# Side-chain swaps in a nanobody against chloramphenicol acetyltransferase

The target is a chloramphenicol acetyltransferase from Pseudomonadota, an enzyme that inactivates the antibiotic chloramphenicol by acetylating it. The site is a mostly helical stretch near the C terminus of the sequence shown. The binder is a 118-residue nanobody, numbered sequentially along its chain. Every structure and binding effect described here is a computed prediction, with no measurement behind it.

Target sequence: MPHKHQRSTVVGNSPVSVGRFTYGYDNINIREWGEGAPLSIGAFCSIGSSIKIFLGGNHRSDWITTFPFGHIYQHDLGGQNITGHPASKGGVEIGNDVWIGEGATIMSGIKIGNGAIIAANATVTKNVDHYSIAGGNPASLIKKRFNEKIIELLLKLSWWDLPLENIKVVMPILSDAPNIATLKALLEIYRQ

Starting nanobody: QVQLQESGGGLVQAGGSLRLSCAASGTISSIVLAGWYRQAPGKEREFVATIIGEDIILYADSVKGRFTISRDNAKNTVYLQMNSLKPEDTAVYYCAVLLGRNSDEAYWGQGTQVTVSS

Predicted structure:
């Protein structure tokens, strides 16, 4: 699938958008049951194989039964007027410059911040902050990629939003360890 | 309109030196970021050197210690001094610049051929 441009599509009832230069979108098994919760994925993401993203399908743990009488076998069991199944905790938002490792699962309603890394086989049940590495089942913070000052400067720079020709020029800088003086200089040029 | 004029390329023996220049004209804006890139036949364009402002300089590992990027603000010109040249340095060299502050647009030169004979 071409991935040089932002793309939009619909999976079932769920709007899906994918930012420019994100690759591996076709590896995602998007799980939805008509709830209409959206999926957005930013630019320059690296998406591993066998990814699963839930946009709904939640059963009610706060009802006497978890069985979805209003959705499954409704005519056999008389559930035609029961509402509240399937449920969703909302859409999934994945930021820019995110790396999602092979086999990861992302639950409905999750936000994954810019520059985050989701370790292989992680099950993400809570939001992941910008520039954080999360892993495990349930996933938890392993570490921040950088100190708070560098993260602040990177978020202000938002290099993934720059015109393509500018990205090509600064790409060697982006492909190296961050340096506060360098990031400040780029901010002077692009973001004042 | 902005024009970039590259010069200084040519044929040189291995171990020799060349100095490339990239002058910006058609604008009152100063160069705030500049870089040199090169492309050999059949290969992808690769980074060589960049300079941001006066003080921040980065080189590709393959040229570090042999090449020096510099600028002359009065002439709105960026230079690449290439010493100890090797046949592997043979390529078309391109400059790219950003002019003024808050520029959203990069300008690229037409390229200048550097050929290093063994």
């Amino acid at each position: 699938m071409p991935h040089k441009h932002q793309r939009s599509t619909v999976v079932g009832n769920s709007p899906v958008s994918v930012g420019r230069f994100t690759y591996g979108y076709d590896n995602i098994n998007i799980r939805e049951w008509g709830e209409g919760a959206p999926l957005s994925i930013g630019a320059f993401c690296s998406i591993g194989s066998s990814i699963k993203i839930f946009l709904g399908g939640n059963h009610r743990s706060d009802w006497i039964t978890t069985f979805p009488f209003g959705h499954i076998y409704q005519h056999d069991l008389g559930g035609q007027n029961i509402t509240g199944h399937p449920a969703s905790k909302g859409g999934v938002e994945i930021g820019n410059d995110v790396w999602i490792g092979e086999g990861a699962t992302i639950m409905s309603g999750i936000k994954i911040g810019n520059g985050a890394i989701i370790a292989a086989n992680a099950t993400v049940t809570k939001n992941v902050d910008h520039y954080s590495i999360a892993g495990g089942n349930p996933a938890s913070l392993i570490k921040k990629r950088f100190n708070e000052k560098i993260i602040e400067l990177l978020l202000k720079l938002s290099w993934w939003d720059l015109p393509l020709e500018n990205i090509k020029v600064v790409m060697p800088i982006l492909s190296d360890a961050p340096n506060i003086a360098t990031l400040k200089a780029l901010l002077e040029i692009y973001r004042q | 309109q902005v024009q970039l004029q590259e010069s200084g390329g040519g044929l040189v023996q291995a171990g020799g030196s060349l100095r490339l220049s990239c002058a910006a004209s058609g604008t009152i804006s100063s160069i705030v970021l500049a870089g040199w890139y090169r492309q050999a036949p059949g290969k992808e364009r690769e980074f060589v050197a960049t300079i941001i402002g006066e003080d921040i300089i980065l080189y590709a590992d393959s040229v570090k210690g042999r090449f020096t990027i510099s600028r002359d603000n009065a002439k709105n010109t960026v230079y690449l001094q290439m010493n100890s040249l090797k046949p592997e340095d043979t390529a078309v060299y391109y400059c790219a610049v950003l002019l003024g502050r808050n520029s959203d647009e990069a300008y690229w030169g037409q390229g200048t051929q550097v050929t290093v004979s063994s």

At the start, the binder's CDR1 rests against target I189, and its CDR2 covers target P172, I173 and T182. CDR3 reaches from target E165 to the end of the chain. The binder's framework contributes too: Y37 hydrogen-bonds to the backbone of target V169, F47 lies on target P172, and W108 hydrogen-bonds to target E165.

All swaps are in the binder. Each design is made from the running best, initially the starting nanobody, and its swaps carry forward only if it improves on that.

## CDR1 and CDR3 along the helices

L33W replaces a CDR1 leucine that lies against target I189. Predicted affinity after L33W stands below that of the running best. The variant has no dependable docked position, so its contacts cannot be read. An indole ring may be too large for the space among the target's aliphatic side chains.

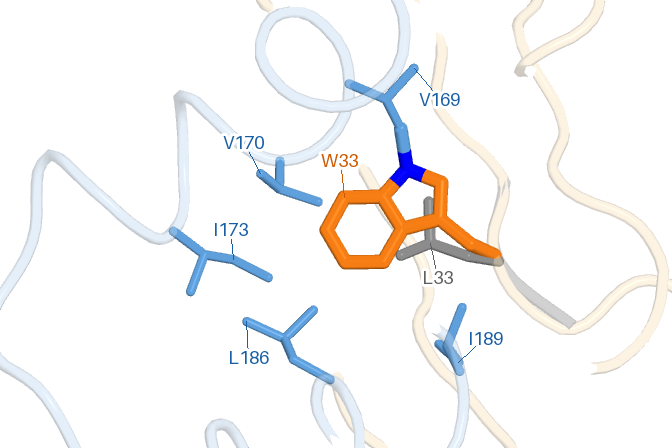
L33W near target V169, V170, I173, L186 and I189, with the old side chain gray, the new one orange and target residues blue. The close-ups each come from a single predicted structure, whose polar contacts are dashed; the text counts only contacts that most of the models share.

L33I exchanges the same leucine, in contact with target I189, for its isomer. L33I vs. the running best: predicted to be weaker. Again the complex is uncertain. Isoleucine keeps leucine's size and hydrophobicity but branches closer to the backbone, which suggests that shape matters here as well as bulk.

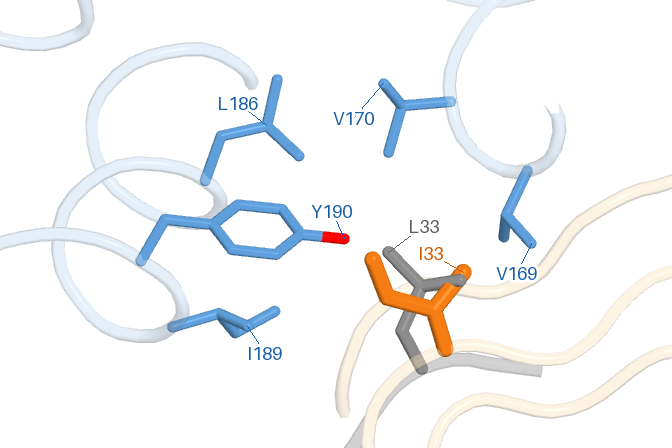
L33I with target V169, V170, L186, I189 and Y190.

A106Y puts a tyrosine in CDR3, where the alanine's methyl group meets target E165. In the A106Y variant, the binder's modelled hold on the target is weaker. No clear binding arrangement emerges. The alanine probably sits too close to the helix to leave room for a ring.

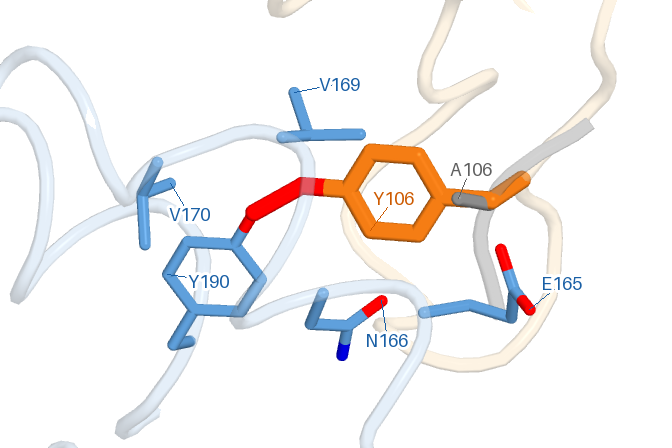
A106Y beside target E165, N166, V169, V170 and Y190.

D104S removes a CDR3 carboxylate from a residue that only grazes target P163 and N166. I'd call D104S about neutral for predicted binding, so it is not kept. S104 makes a backbone hydrogen bond with target N166, while binder R101 loses its contact with target Q192. These changes may offset each other, and the acidic side chain appears dispensable.

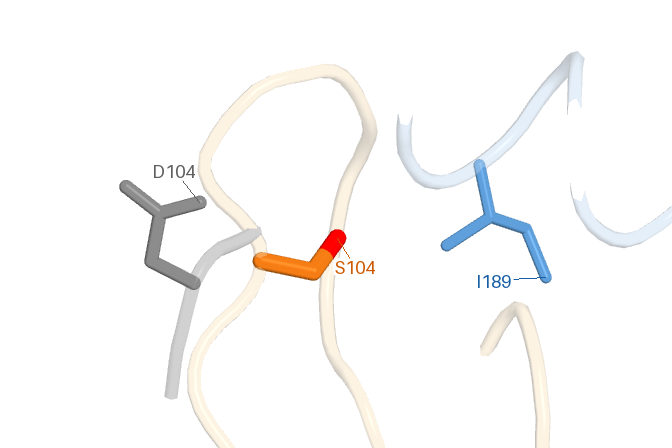
D104S and target I189, with the old binder laid onto the new pose.

## CDR2 and the CDR3 loop

I52L and E105Q come together. In CDR2, I52 rests on target I173, and in CDR3, E105 makes only marginal contact with target N166. Computed affinity after the pair stands above that of the running best, and both swaps carry forward.

L52 keeps I173 and also reaches target A185 and L186, while Q105 still only brushes N166. Binder A106 gains a backbone hydrogen bond with N166, and binder R101 loosens from target Q192. Leucine's more distant branch plausibly spans the hydrophobic gap between the helices better. Removing a negative charge near an acidic part of the target could also help, and neither swap is tested alone.

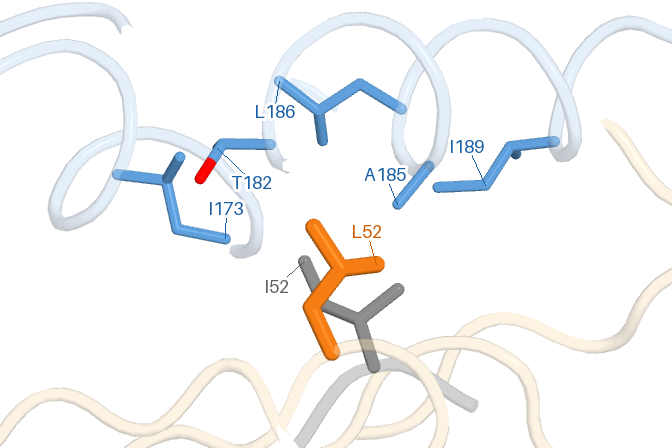
I52L among target I173, T182, A185, L186 and I189.

L52W enlarges the leucine now seated against target I173, A185 and L186. L52W vs. the running best: predicted to be far weaker. The binder cannot be placed reliably. A hollow that accommodates isoleucine or leucine is probably too small for a rigid double ring.

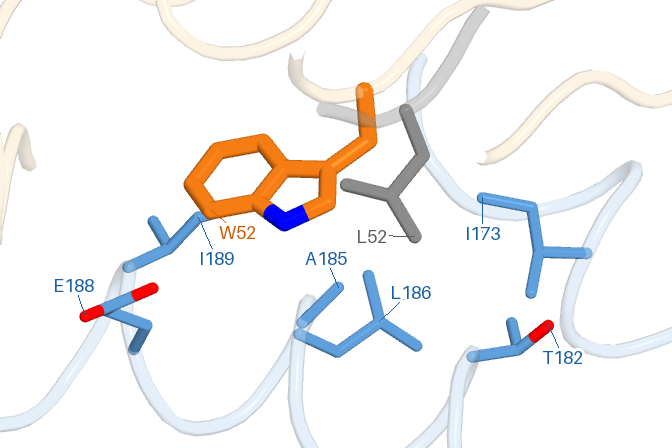
L52W with target I173, T182, A185, L186, E188 and I189.

R101Y changes a CDR3 arginine that forms a salt bridge with target E188 in the starting nanobody, but only skims target Q192 in the running best. In the R101Y variant, the binder's predicted hold is much weaker. The docking is unresolved, and so light a contact does not explain so large a loss. The arginine's charge or flexibility may matter near the target's acidic surface.

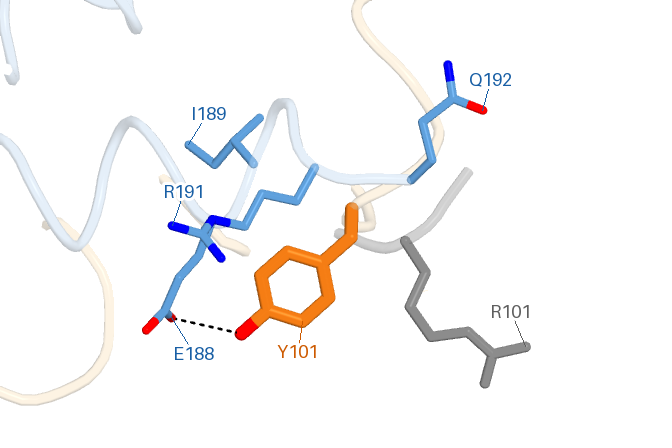
R101Y beside target E188, I189, R191 and Q192.

S103L and D104H change neighbors in CDR3. S103 lightly touches target I189, and D104 now has a backbone hydrogen bond with target N166. I'd call the pair a loser for predicted binding. There is no trustworthy complex to inspect. Added bulk could disturb the loop's fit, and although position 104 tolerates serine, that does not clear histidine or show which swap is responsible.

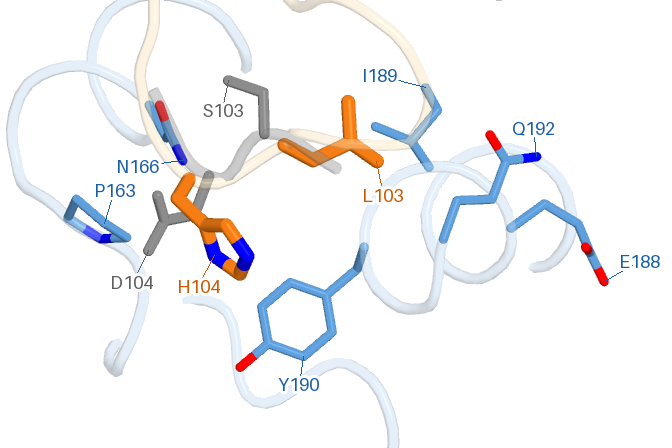
S103L and D104H with target P163, N166, E188, I189, Y190 and Q192.

## The surface around I173 and the chain end

L33Q puts an amide in place of the CDR1 leucine, which now touches target V169 and I189. Modelled affinity after L33Q stands below that of the running best. The variant's placement is doubtful. Glutamine is near leucine in size, but these hydrocarbon neighbors would offer its amide little to replace hydrogen bonds with water.

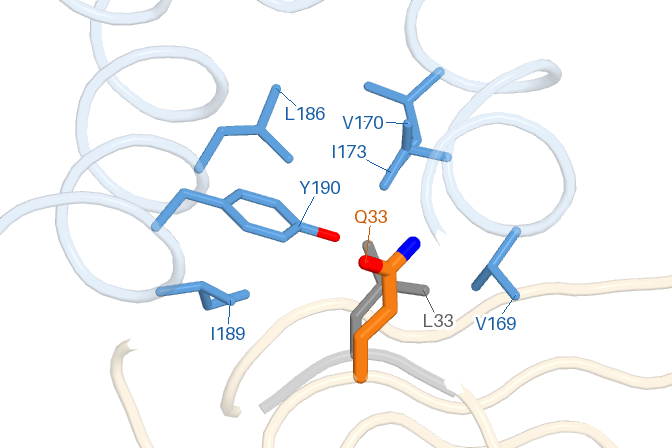
L33Q near target V169, V170, I173, L186, I189 and Y190.

T50V trades a hydroxyl for a methyl group in CDR2, where the threonine now has only slight contact with target I173. T50V vs. the running best: predicted to be far stronger, and it becomes the new running best.

V50 sits against both P172 and I173 of the target. Elsewhere, binder V32 gains contact with target E188, and binder Y37 with target V169. Threonine and valine have nearly the same shape, so the likely benefit is the removal of a polar group from a nonpolar patch, which may let the surfaces close more snugly.

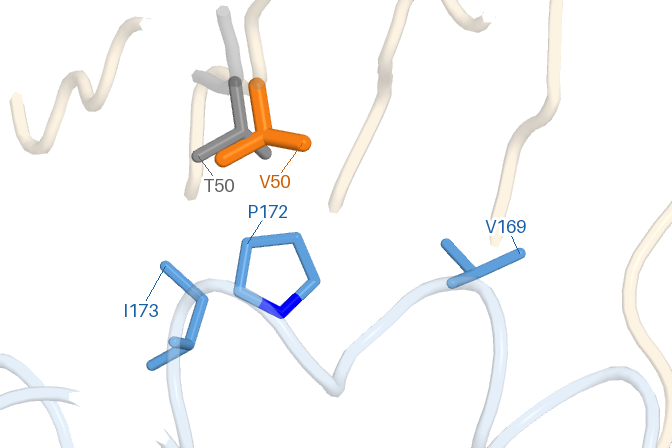
T50V with target V169, P172 and I173.

L33R introduces a charge where the leucine now contacts target V169, V170 and I173. In the L33R variant, the binder's computed hold is much weaker. No convincing complex forms in the prediction. Burying a guanidinium group among aliphatic residues would be costly. Together with tryptophan, isoleucine and glutamine, this points to a position that needs both leucine's shape and its nonpolar character.

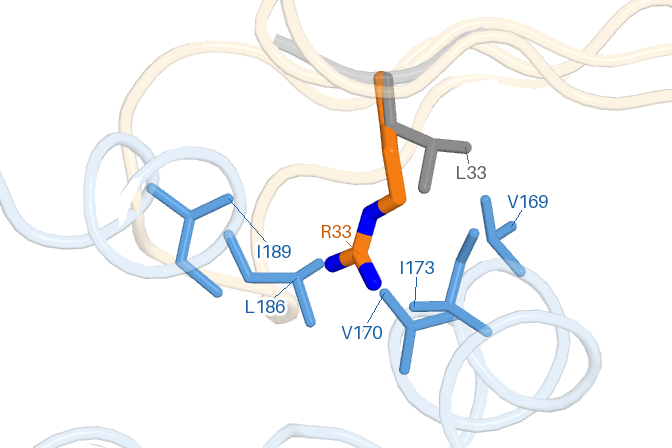
L33R near target V169, V170, I173, L186 and I189, with the variant laid onto the earlier design's pose.

I56V and R101V place valines in CDR2 and CDR3. I56 lies on target T182, and R101 now just reaches target R191. I'd call the pair a heavy loser for predicted binding. The binding geometry is unclear. The drop fits the earlier loss on replacing R101, but shortening I56 could also cost packing, and the two effects cannot be separated.

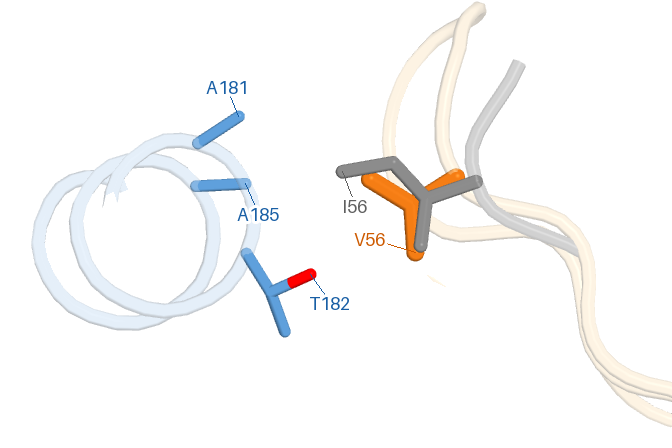
I56V beside target A181, T182 and A185.

V50A trims the valine that covers target P172 and I173. Predicted affinity after V50A stands far below that of the running best. The variant lacks a well-defined position on the target. Alanine probably leaves a gap. Read alongside threonine, it suggests that this spot needs a side chain that is both nonpolar and large enough to fill it.

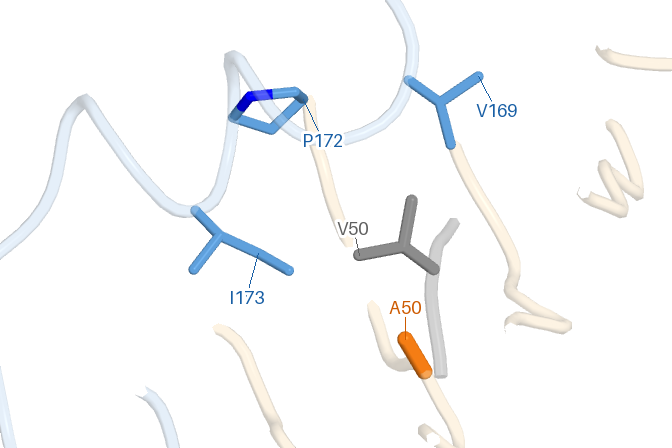
V50A with target V169, P172 and I173.

G100D and N102L both alter CDR3. G100 passes lightly over target E188, I189 and R191, and N102 shares a main-chain hydrogen bond with target R191. The pair vs. the running best: predicted to be far weaker. The new contacts cannot be established. Aspartate could be repelled by E188, or leucine could upset the loop's conformation, and either might account for the loss.

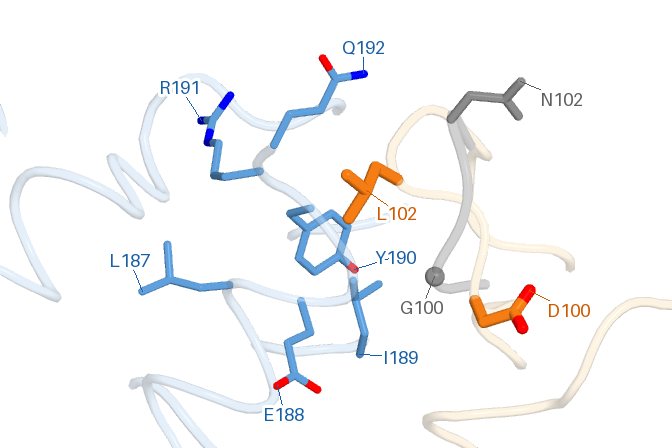
G100D and N102L with target L187, E188, I189, Y190, R191 and Q192.

I56N makes the CDR2 residue on target T182 polar. In the I56N variant, the binder's expected hold is much weaker. Its fit to the target is left uncertain. This swap is made alone, so the isoleucine does seem to matter, probably as a hydrophobic cover for T182 that the shorter, polar asparagine cannot supply.

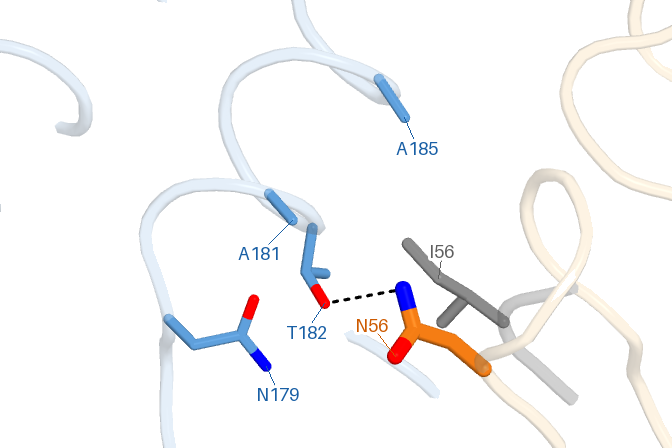
I56N near target N179, A181, T182 and A185.

## The rim of the site

L58K replaces a CDR2 leucine that rests on target P172 and I173. I'd call L58K a winner for predicted binding, and it joins the running best.

K58 gives up I173 but stays against P172. It hydrogen-bonds to the backbone of target P172 and S175 and forms a salt bridge with target D176. Binder N102 also gains a main-chain hydrogen bond with target I189 and contact with Y190. Lysine likely suits this boundary because its hydrocarbon stem covers the proline while its charged tip reaches polar partners beyond.

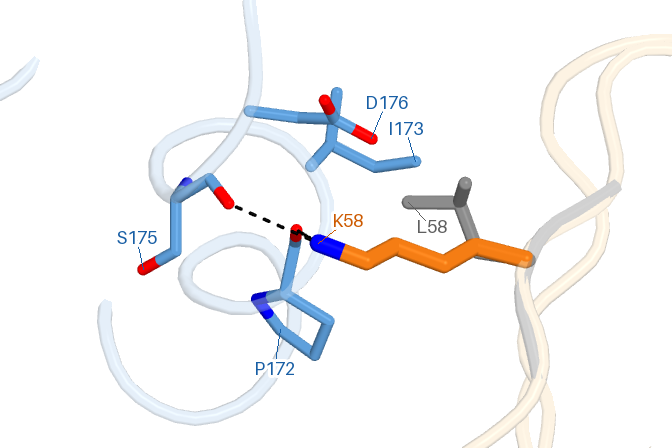
L58K with target P172, I173, S175 and D176.

G100K adds a side chain to the CDR3 glycine that skirts target E188, I189, R191 and Q192. Computed affinity after G100K stands above that of the running best, and the swap is kept.

K100 lies along target E188 and forms a salt bridge with it. Binder R101 gains a main-chain hydrogen bond with E188 and contact with target R191, and binder A96 now meets target V169. In exchange, binder N102 leaves target Y190, and binder D104 loses its bond with target N166. Charge pairing is the likely benefit. Position 100 evidently can take a side chain, and the result is consistent with repulsion in the earlier aspartate design, without proving it.

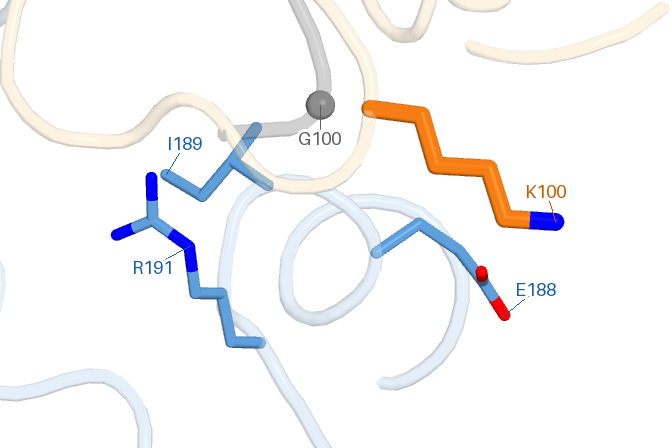
G100K beside target E188, I189 and R191.

## What the target wants

The overall best design carries T50V, I52L, L58K, G100K and E105Q. It is predicted to bind far more strongly than the starting nanobody, and its modelled interface is well defined.

Final nanobody: QVQLQESGGGLVQAGGSLRLSCAASGTISSIVLAGWYRQAPGKEREFVAVILGEDIIKYADSVKGRFTISRDNAKNTVYLQMNSLKPEDTAVYYCAVLLKRNSDQAYWGQGTQVTVSS

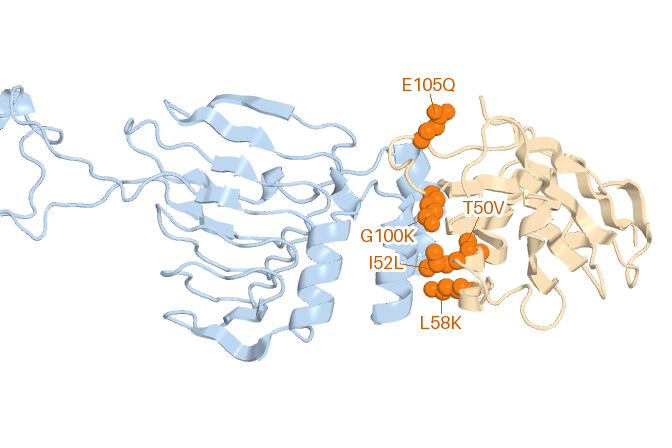
The whole final complex, with the target pale blue, the binder pale orange and the side chains that differ from the start as orange spheres.

The predictions favor a closely fitted aliphatic center. Binder L33 covers target V169 and V170, V50 covers P172 and I173, L52 lies among I173, T182, A185 and L186, and I56 rests on T182. The case for L52 over isoleucine is less certain because it arrives with Q105. Binder Y37, F47 and W108 keep their framework contacts, though no swap tests them.

At the rim, the predictions favor long, positively charged side chains: binder K58 toward target D176, and K100 toward target E188. They also favor keeping R101 and a small residue at 106. These belong to a CDR3 whose backbone hydrogen-bonds with target N166, E188 and I189.

The changes they disfavor are large rings at binder positions 33, 52, 101 and 106, polar side chains at 33, 50 and 56, isoleucine at 33 and alanine at 50. Extra bulk at 103 and 104, aspartate at 100 and leucine at 102 also merit caution, though these are tested only in pairs.